Side-chain substitutions in a minibinder against an SCP2 domain

The target is an SCP2 domain-containing protein from Actinomycetota, and its sequence here may be just one domain: MRLTVAVFRDEDEVYAFLGGIFRRGLEKEGLADKLANSGVVLRVHYTDPDAVVTVDMPNKVVETGAASTAVPNVELFMSADTGNKFWLGKVNLTMAMAKGTVRAKGPVPKLIKLIPQAKNLFPEYRLMLESQNRQDLIDA

The starting design is a helical minibinder of 63 residues: SSFELYLSVLDEFERKLREDEDLESEEEQAALKAFARRLSERLQREDPDVPPAFLRFLRTLYE

This is the structural model for those sequences.
Amino acid sequence: MRLTVAVFRDEDEVYAFLGGIFRRGLEKEGLADKLANSGVVLRVHYTDPDAVVTVDMPNKVVETGAASTAVPNVELFMSADTGNKFWLGKVNLTMAMAKGTVRAKGPVPKLIKLIPQAKNLFPEYRLMLESQNRQDLIDA
Amino acid sequence: SSFELYLSVLDEFERKLREDEDLESEEEQAALKAFARRLSERLQREDPDVPPAFLRFLRTLYE
Repeated sequence: MRLTVAVFRDEDEVYAFLGGIFRRGLEKEGLADKLANSGVVLRVHYTDPDAVVTVDMPNKVVETGAASTAVPNVELFMSADTGNKFWLGKVNLTMAMAKGTVRAKGPVPKLIKLIPQAKNLFPEYRLMLESQNRQDLIDA
Repeated sequence: SSFELYLSVLDEFERKLREDEDLESEEEQAALKAFARRLSERLQREDPDVPPAFLRFLRTLYE
């Protein structure tokens, strides 16, 4: 049996791409302050591979792994594949939460209001994958 | 179809959500929660087979 799966190879790749795109947003003029003013401290628990990304939007800091000083007020739980597809614009996050593909805790409406701002990063995420020759993740 | 019904419910919620620019007012938060509860109750009446995951999601919006 041949199984062709476009996946992140390890948690370091998850941090490079899925953590990295948040860093890009928090460094981007105009967008960074909108994210910071949301008051959202987001923790995303990824599987396949297991990884944890914490996005402290008010302080404009992304922390990776279990060691984090930020206390999340919104938590998401999803596969890394789902995370990849969101940043490619292939997944409607609200529908994914409603379908159970993504689980959420906390004041979810505050997160949903940020989705239009996150769409500004979709082209940049694609470029990050292209720059690292990860066309397989783009085509997933 | 049931899929279109679920999308329409989410669209209604998102439109209501956009009426409050910063979502900081207790009154606006309470109104949003009441709206989400009414959407959930209506959906359950209109589609008895609605997936439990969808109902759990809607519940998180008003609890």

The site on the target is mostly helical. One stretch presents Thr94, Met95, Met97, Ala98 and Lys99, with Asn92 in a nearby loop, and another presents Val108, Pro109, Lys110, Ile112, Lys113 and Pro116. Throughout, residues numbered above 90 are the target's and the rest are the binder's.

However plausible they seem, the structures and binding effects here are computed, not measured. Each mutant is compared with the parent sequence, meaning the best design so far.

What would you predict for target engagement with Leu10→Phe/Leu17→Lys? Probably much weaker engagement. In the binder's first helix, Leu10 rests against the target's Thr94, Met95 and Ala98, and Leu17 against Pro109, Ile112 and Lys113. The mutant cannot be placed reliably. A positive charge beside Lys113 may be unwelcome, but either substitution could be responsible.

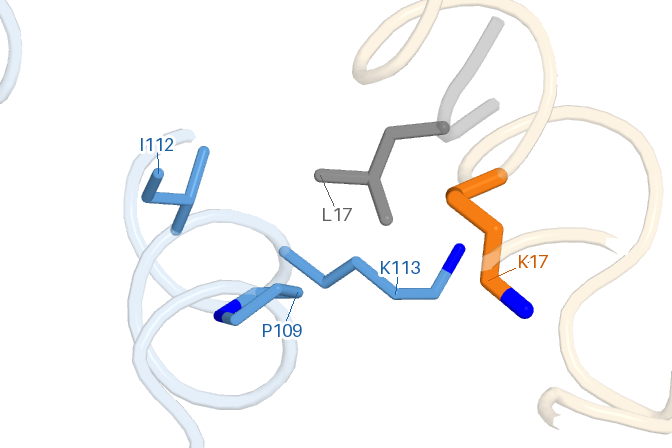
Leu17→Lys is overlaid on the parent's pose near Pro109, Ile112 and Lys113, with the old side chain gray, the new one orange and target residues blue. The close-ups each come from a single predicted structure, whose polar contacts are dashed; some don't hold up in repeat predictions, and the text doesn't count them.

Does Leu10→Ser/Asp20→Gln leave binding intact? No, it severely impairs predicted binding, and no dependable pose emerges. Serine offers little of leucine's nonpolar surface, while Asp20, in a binder loop, normally hydrogen-bonds to Lys113 through its backbone. Their separate effects cannot be read from this pair.

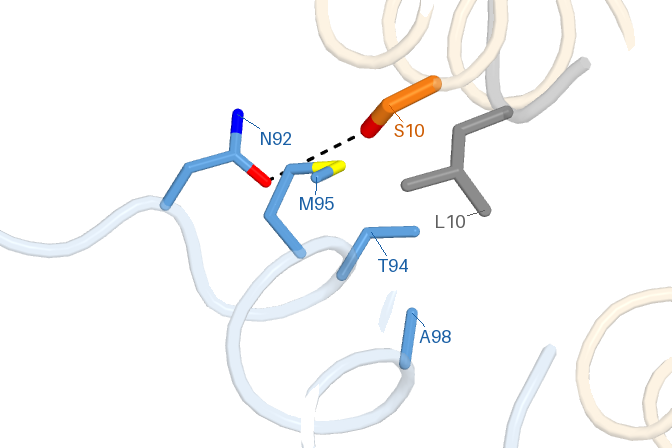
Leu10→Ser is shown with the target's Asn92, Thr94, Met95 and Ala98.

So if I introduce Leu61→Phe, does binding go down? Yes, it is predicted to drop. Leu61, in the third helix, lies against the target's Pro109. A broad, rigid ring may fit that spot poorly, though the mutant's placement is too uncertain to tell.

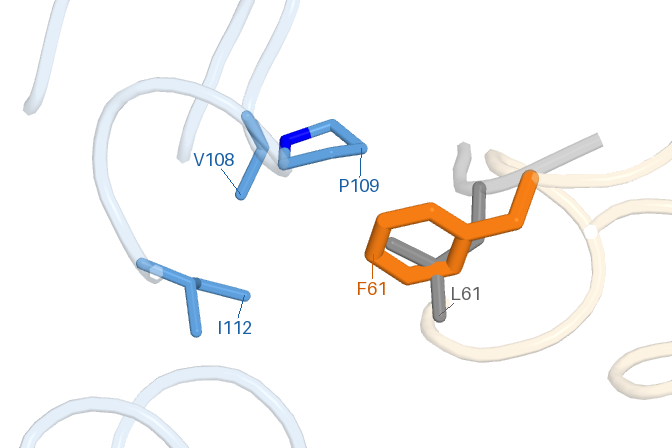
Leu61→Phe is shown with the target's Val108, Pro109 and Ile112.

How does Leu17→Pro fare against the parent sequence? It fares far worse in the prediction, with no convincing complex. Proline lacks the backbone hydrogen a helix needs, so it probably distorts the first helix besides giving up leucine's contacts with Pro109, Ile112 and Lys113.

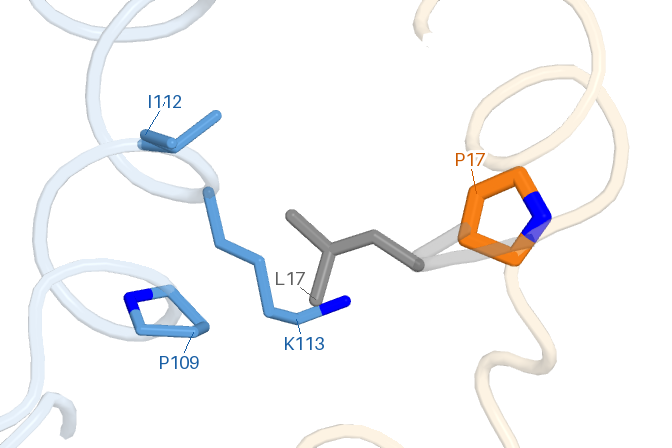
Leu17→Pro is overlaid on the parent's pose beside the target's Pro109, Ile112 and Lys113.

Is Leu10→Ala tolerated without loss of affinity? No, computed affinity falls sharply, and the binder's position becomes uncertain. Alanine suits helices, so the likely problem is reach: a methyl group cannot cover Thr94, Met95 and Ala98 as leucine does.

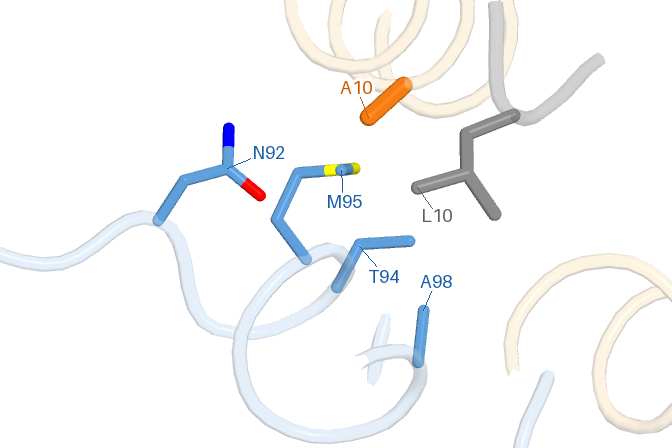
Leu10→Ala is shown with the target's Asn92, Thr94, Met95 and Ala98.

Is binding diminished in the Phe3→Glu mutant? No, predicted binding is greatly enhanced. Phe3, early in the first helix, only grazes Met95. Glutamate brushes both Met95 and Lys99, and the binder's Phe54 gains a contact with Met95. Removing an underused aromatic ring may help, as may a negative charge near lysine. Glu3 joins the parent sequence.

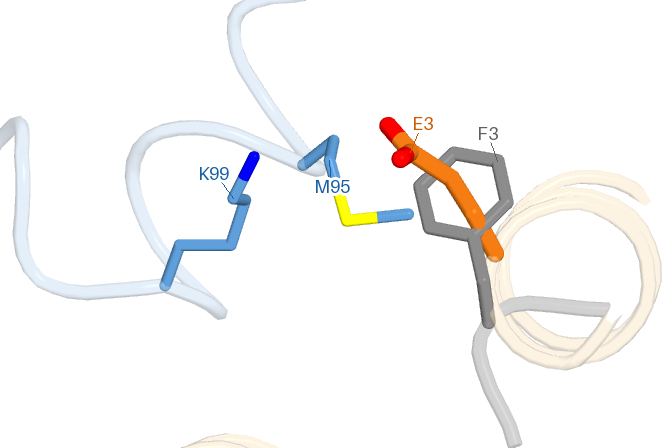
Phe3→Glu is shown with the target's Met95 and Lys99.

What do you expect Leu17→Phe/Phe54→Asp to do to engagement? It is expected to weaken it greatly, and the model finds no trustworthy arrangement. A bulkier residue now occupies the position facing Pro109, Ile112 and Lys113, while a charge replaces the third-helix ring that covers Met95 and Ala98. Either could spoil the nonpolar packing.

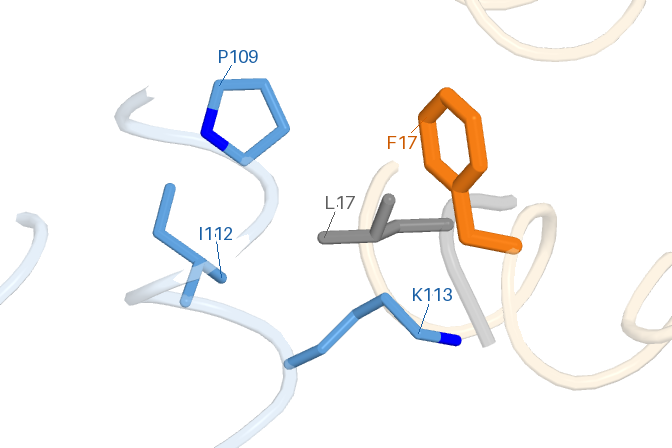
Leu17→Phe is overlaid on the parent's pose beside the target's Pro109, Ile112 and Lys113.

Does Leu23→Phe leave binding intact? Yes, predicted binding is essentially untouched. This loop leucine contacts Pro109, Lys110 and Lys113, whereas phenylalanine merely skims Lys113. The contacts do not explain why that loss costs so little. The parent sequence keeps Leu23.

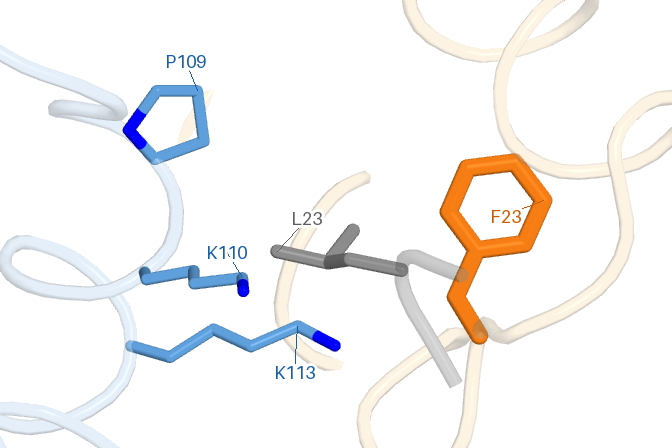
Leu23→Phe is shown with the target's Pro109, Lys110 and Lys113.

If I introduce Leu7→Phe, does binding go down? No, it holds steady in the model. Leu7, in the first helix, leans on Met95, and phenylalanine keeps that contact while also reaching Asn92. The extra surface apparently adds little, and the substitution is not kept.

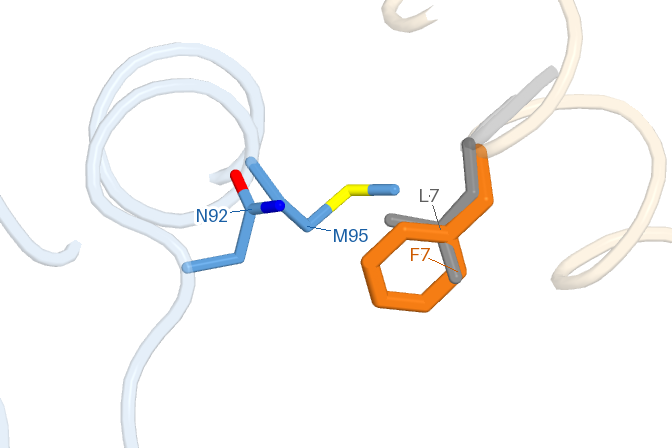
Leu7→Phe is shown with the target's Asn92 and Met95.

How does Glu14→Gln compare with the parent sequence? It is predicted to fare far worse. Glu14, in the first helix, hydrogen-bonds to Thr94 and touches Ile112. Glutamine keeps the Ile112 contact but loses the bond, and a new contact between the binder's Tyr6 and Met95 does not compensate. With shape nearly unchanged, the carboxylate seems to be what matters.

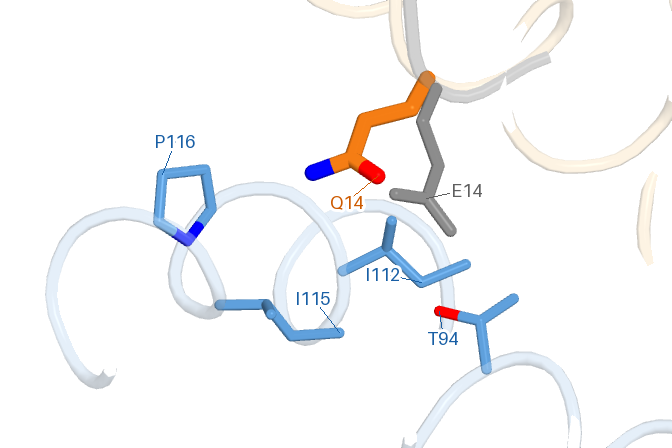
Glu14→Gln is shown with the target's Thr94, Ile112, Ile115 and Pro116.

Is Glu14→His tolerated without loss of affinity? No, much of the predicted affinity is lost. Histidine does hydrogen-bond to Thr94, but it settles against that residue instead of Ile112. Other contacts shift too: Phe13 gains Pro109 and Leu61 gains Val108, while Leu17 loses Pro109, Leu23 loses Lys110 and Phe54 loses Met95. A hydrogen bond alone appears insufficient without glutamate's charge or geometry.

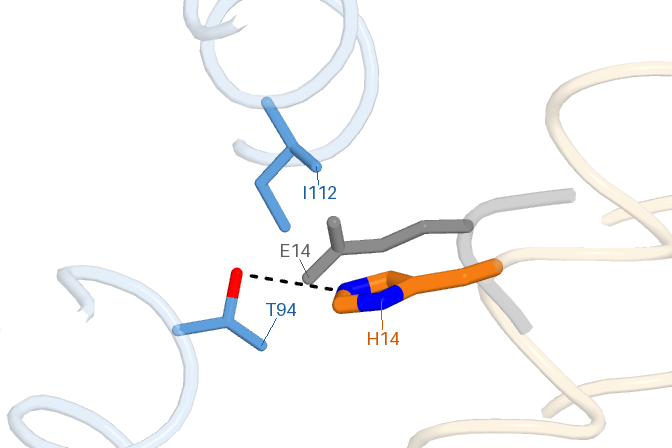
Glu14→His is shown with the target's Thr94 and Ile112.

Is binding diminished by Leu7→Gln? No, it is predicted to be enhanced. Both side chains lie against Met95, so the contacts offer no explanation. Perhaps this position is partly exposed and suits a polar tip better than leucine or phenylalanine. Gln7 is carried forward with Glu3.

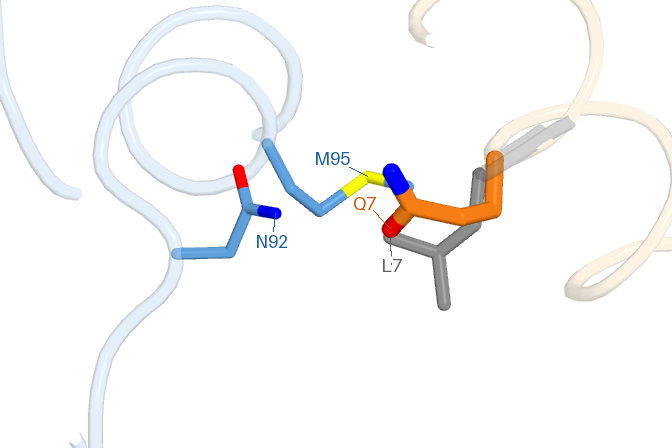
Leu7→Gln is shown with the target's Asn92 and Met95.

Can you predict the consequence of Arg18→Gln for engagement? Probably no change. Arg18, in the first helix, scarcely reaches Lys113, whereas glutamine rests against it and hydrogen-bonds to its backbone. Meanwhile Leu23 loses Lys110 and the second helix's Leu32 loses Pro109, which may cancel the gain. The parent sequence stays as it is.

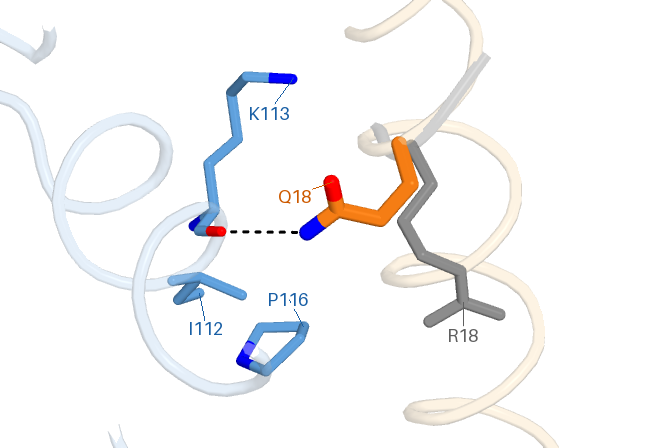
Arg18→Gln is shown with the target's Ile112, Lys113 and Pro116.

Does Arg18→Gln/Asp20→Ala leave binding intact? Yes, and predicted binding improves. Gln18 makes the contacts just described and also bonds to Lys113 through its own backbone, while Ala20 preserves aspartate's backbone bond to that lysine. Leu32 again loses Pro109, but Leu23 retains Lys110. Since Arg18→Gln alone is neutral, Asp20→Ala seems to make the difference, by itself or in partnership. Both enter the parent sequence.

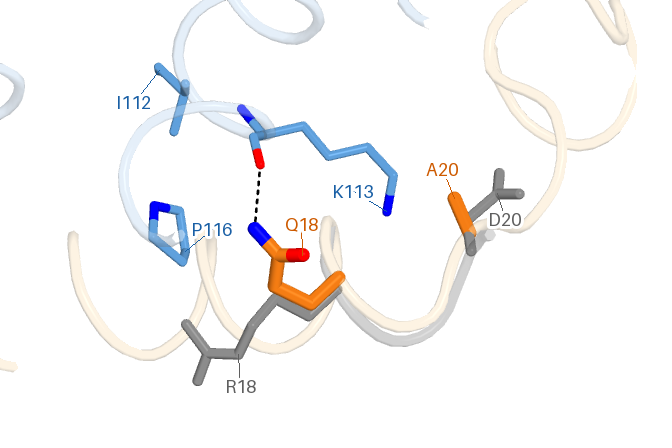
Arg18→Gln/Asp20→Ala is shown with the target's Ile112, Lys113 and Pro116.

So if I introduce Glu3→Leu, does binding go down? No, computed binding holds steady. In the current parent, Glu3 forms a salt bridge with Lys99, while leucine makes only glancing contact with Met95. The bridge thus looks dispensable, and the earlier gain may owe more to removing phenylalanine. Glu3 stays.

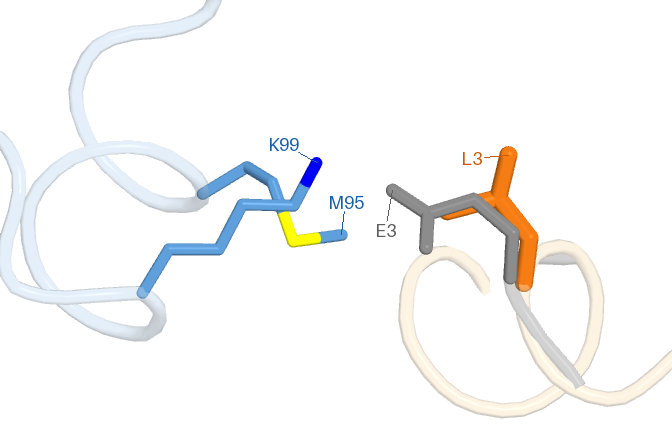
Glu3→Leu is shown with the target's Met95 and Lys99.

Briefly, how does Leu10→Phe fare on its own? It is predicted to fare worse. Leu10 now contacts Thr94 and Met95, and the ring adds Ala98. Elsewhere Tyr6 gains Met95, Gln18 gains Pro116 and Phe54 gains Lys99. These added contacts do not account for the decline, but together with the alanine result it suggests a spot sized for leucine, which is retained.

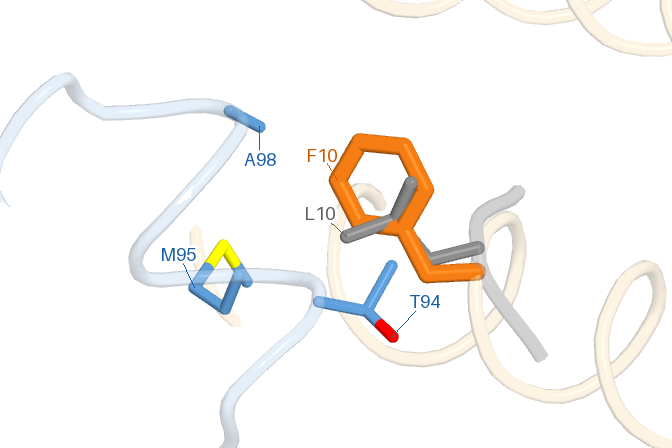
Leu10→Phe is shown with the target's Thr94, Met95 and Ala98.

The best design overall carries Phe3→Glu/Leu7→Gln/Arg18→Gln/Asp20→Ala. Its interface is confidently modelled, and it ranks far above the start in the predictions: SSEELYQSVLDEFERKLQEAEDLESEEEQAALKAFARRLSERLQREDPDVPPAFLRFLRTLYE

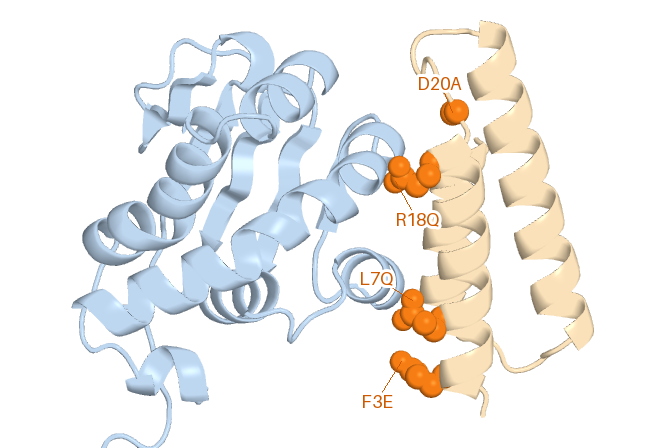
The final complex shows the target in pale blue and the binder in pale orange, with side chains that differ from the start as orange spheres.

What, then, does this target want from a binder? The predictions favor a nonpolar core: Leu10 on Thr94 and Met95, Leu17 on Pro109, Ile112 and Lys113, and Leu61 on Pro109. Phe54 and Phe57 cover the area around Ala98, though neither is tested alone. Position 14 does best with glutamate, bonded to Thr94.

Around that core, the predictions favor glutamate or leucine over phenylalanine at position 3, glutamine at 7, and Gln18 paired with Ala20 beside Lys113. Position 23 accepts leucine or phenylalanine, and the untested Glu24 forms a salt bridge with Lys110. They disfavor shrinking or enlarging Leu10, proline at 17, phenylalanine at 61, and glutamine or histidine at 14. Charges at 17 and 54 also look risky, although that evidence comes only from double mutants.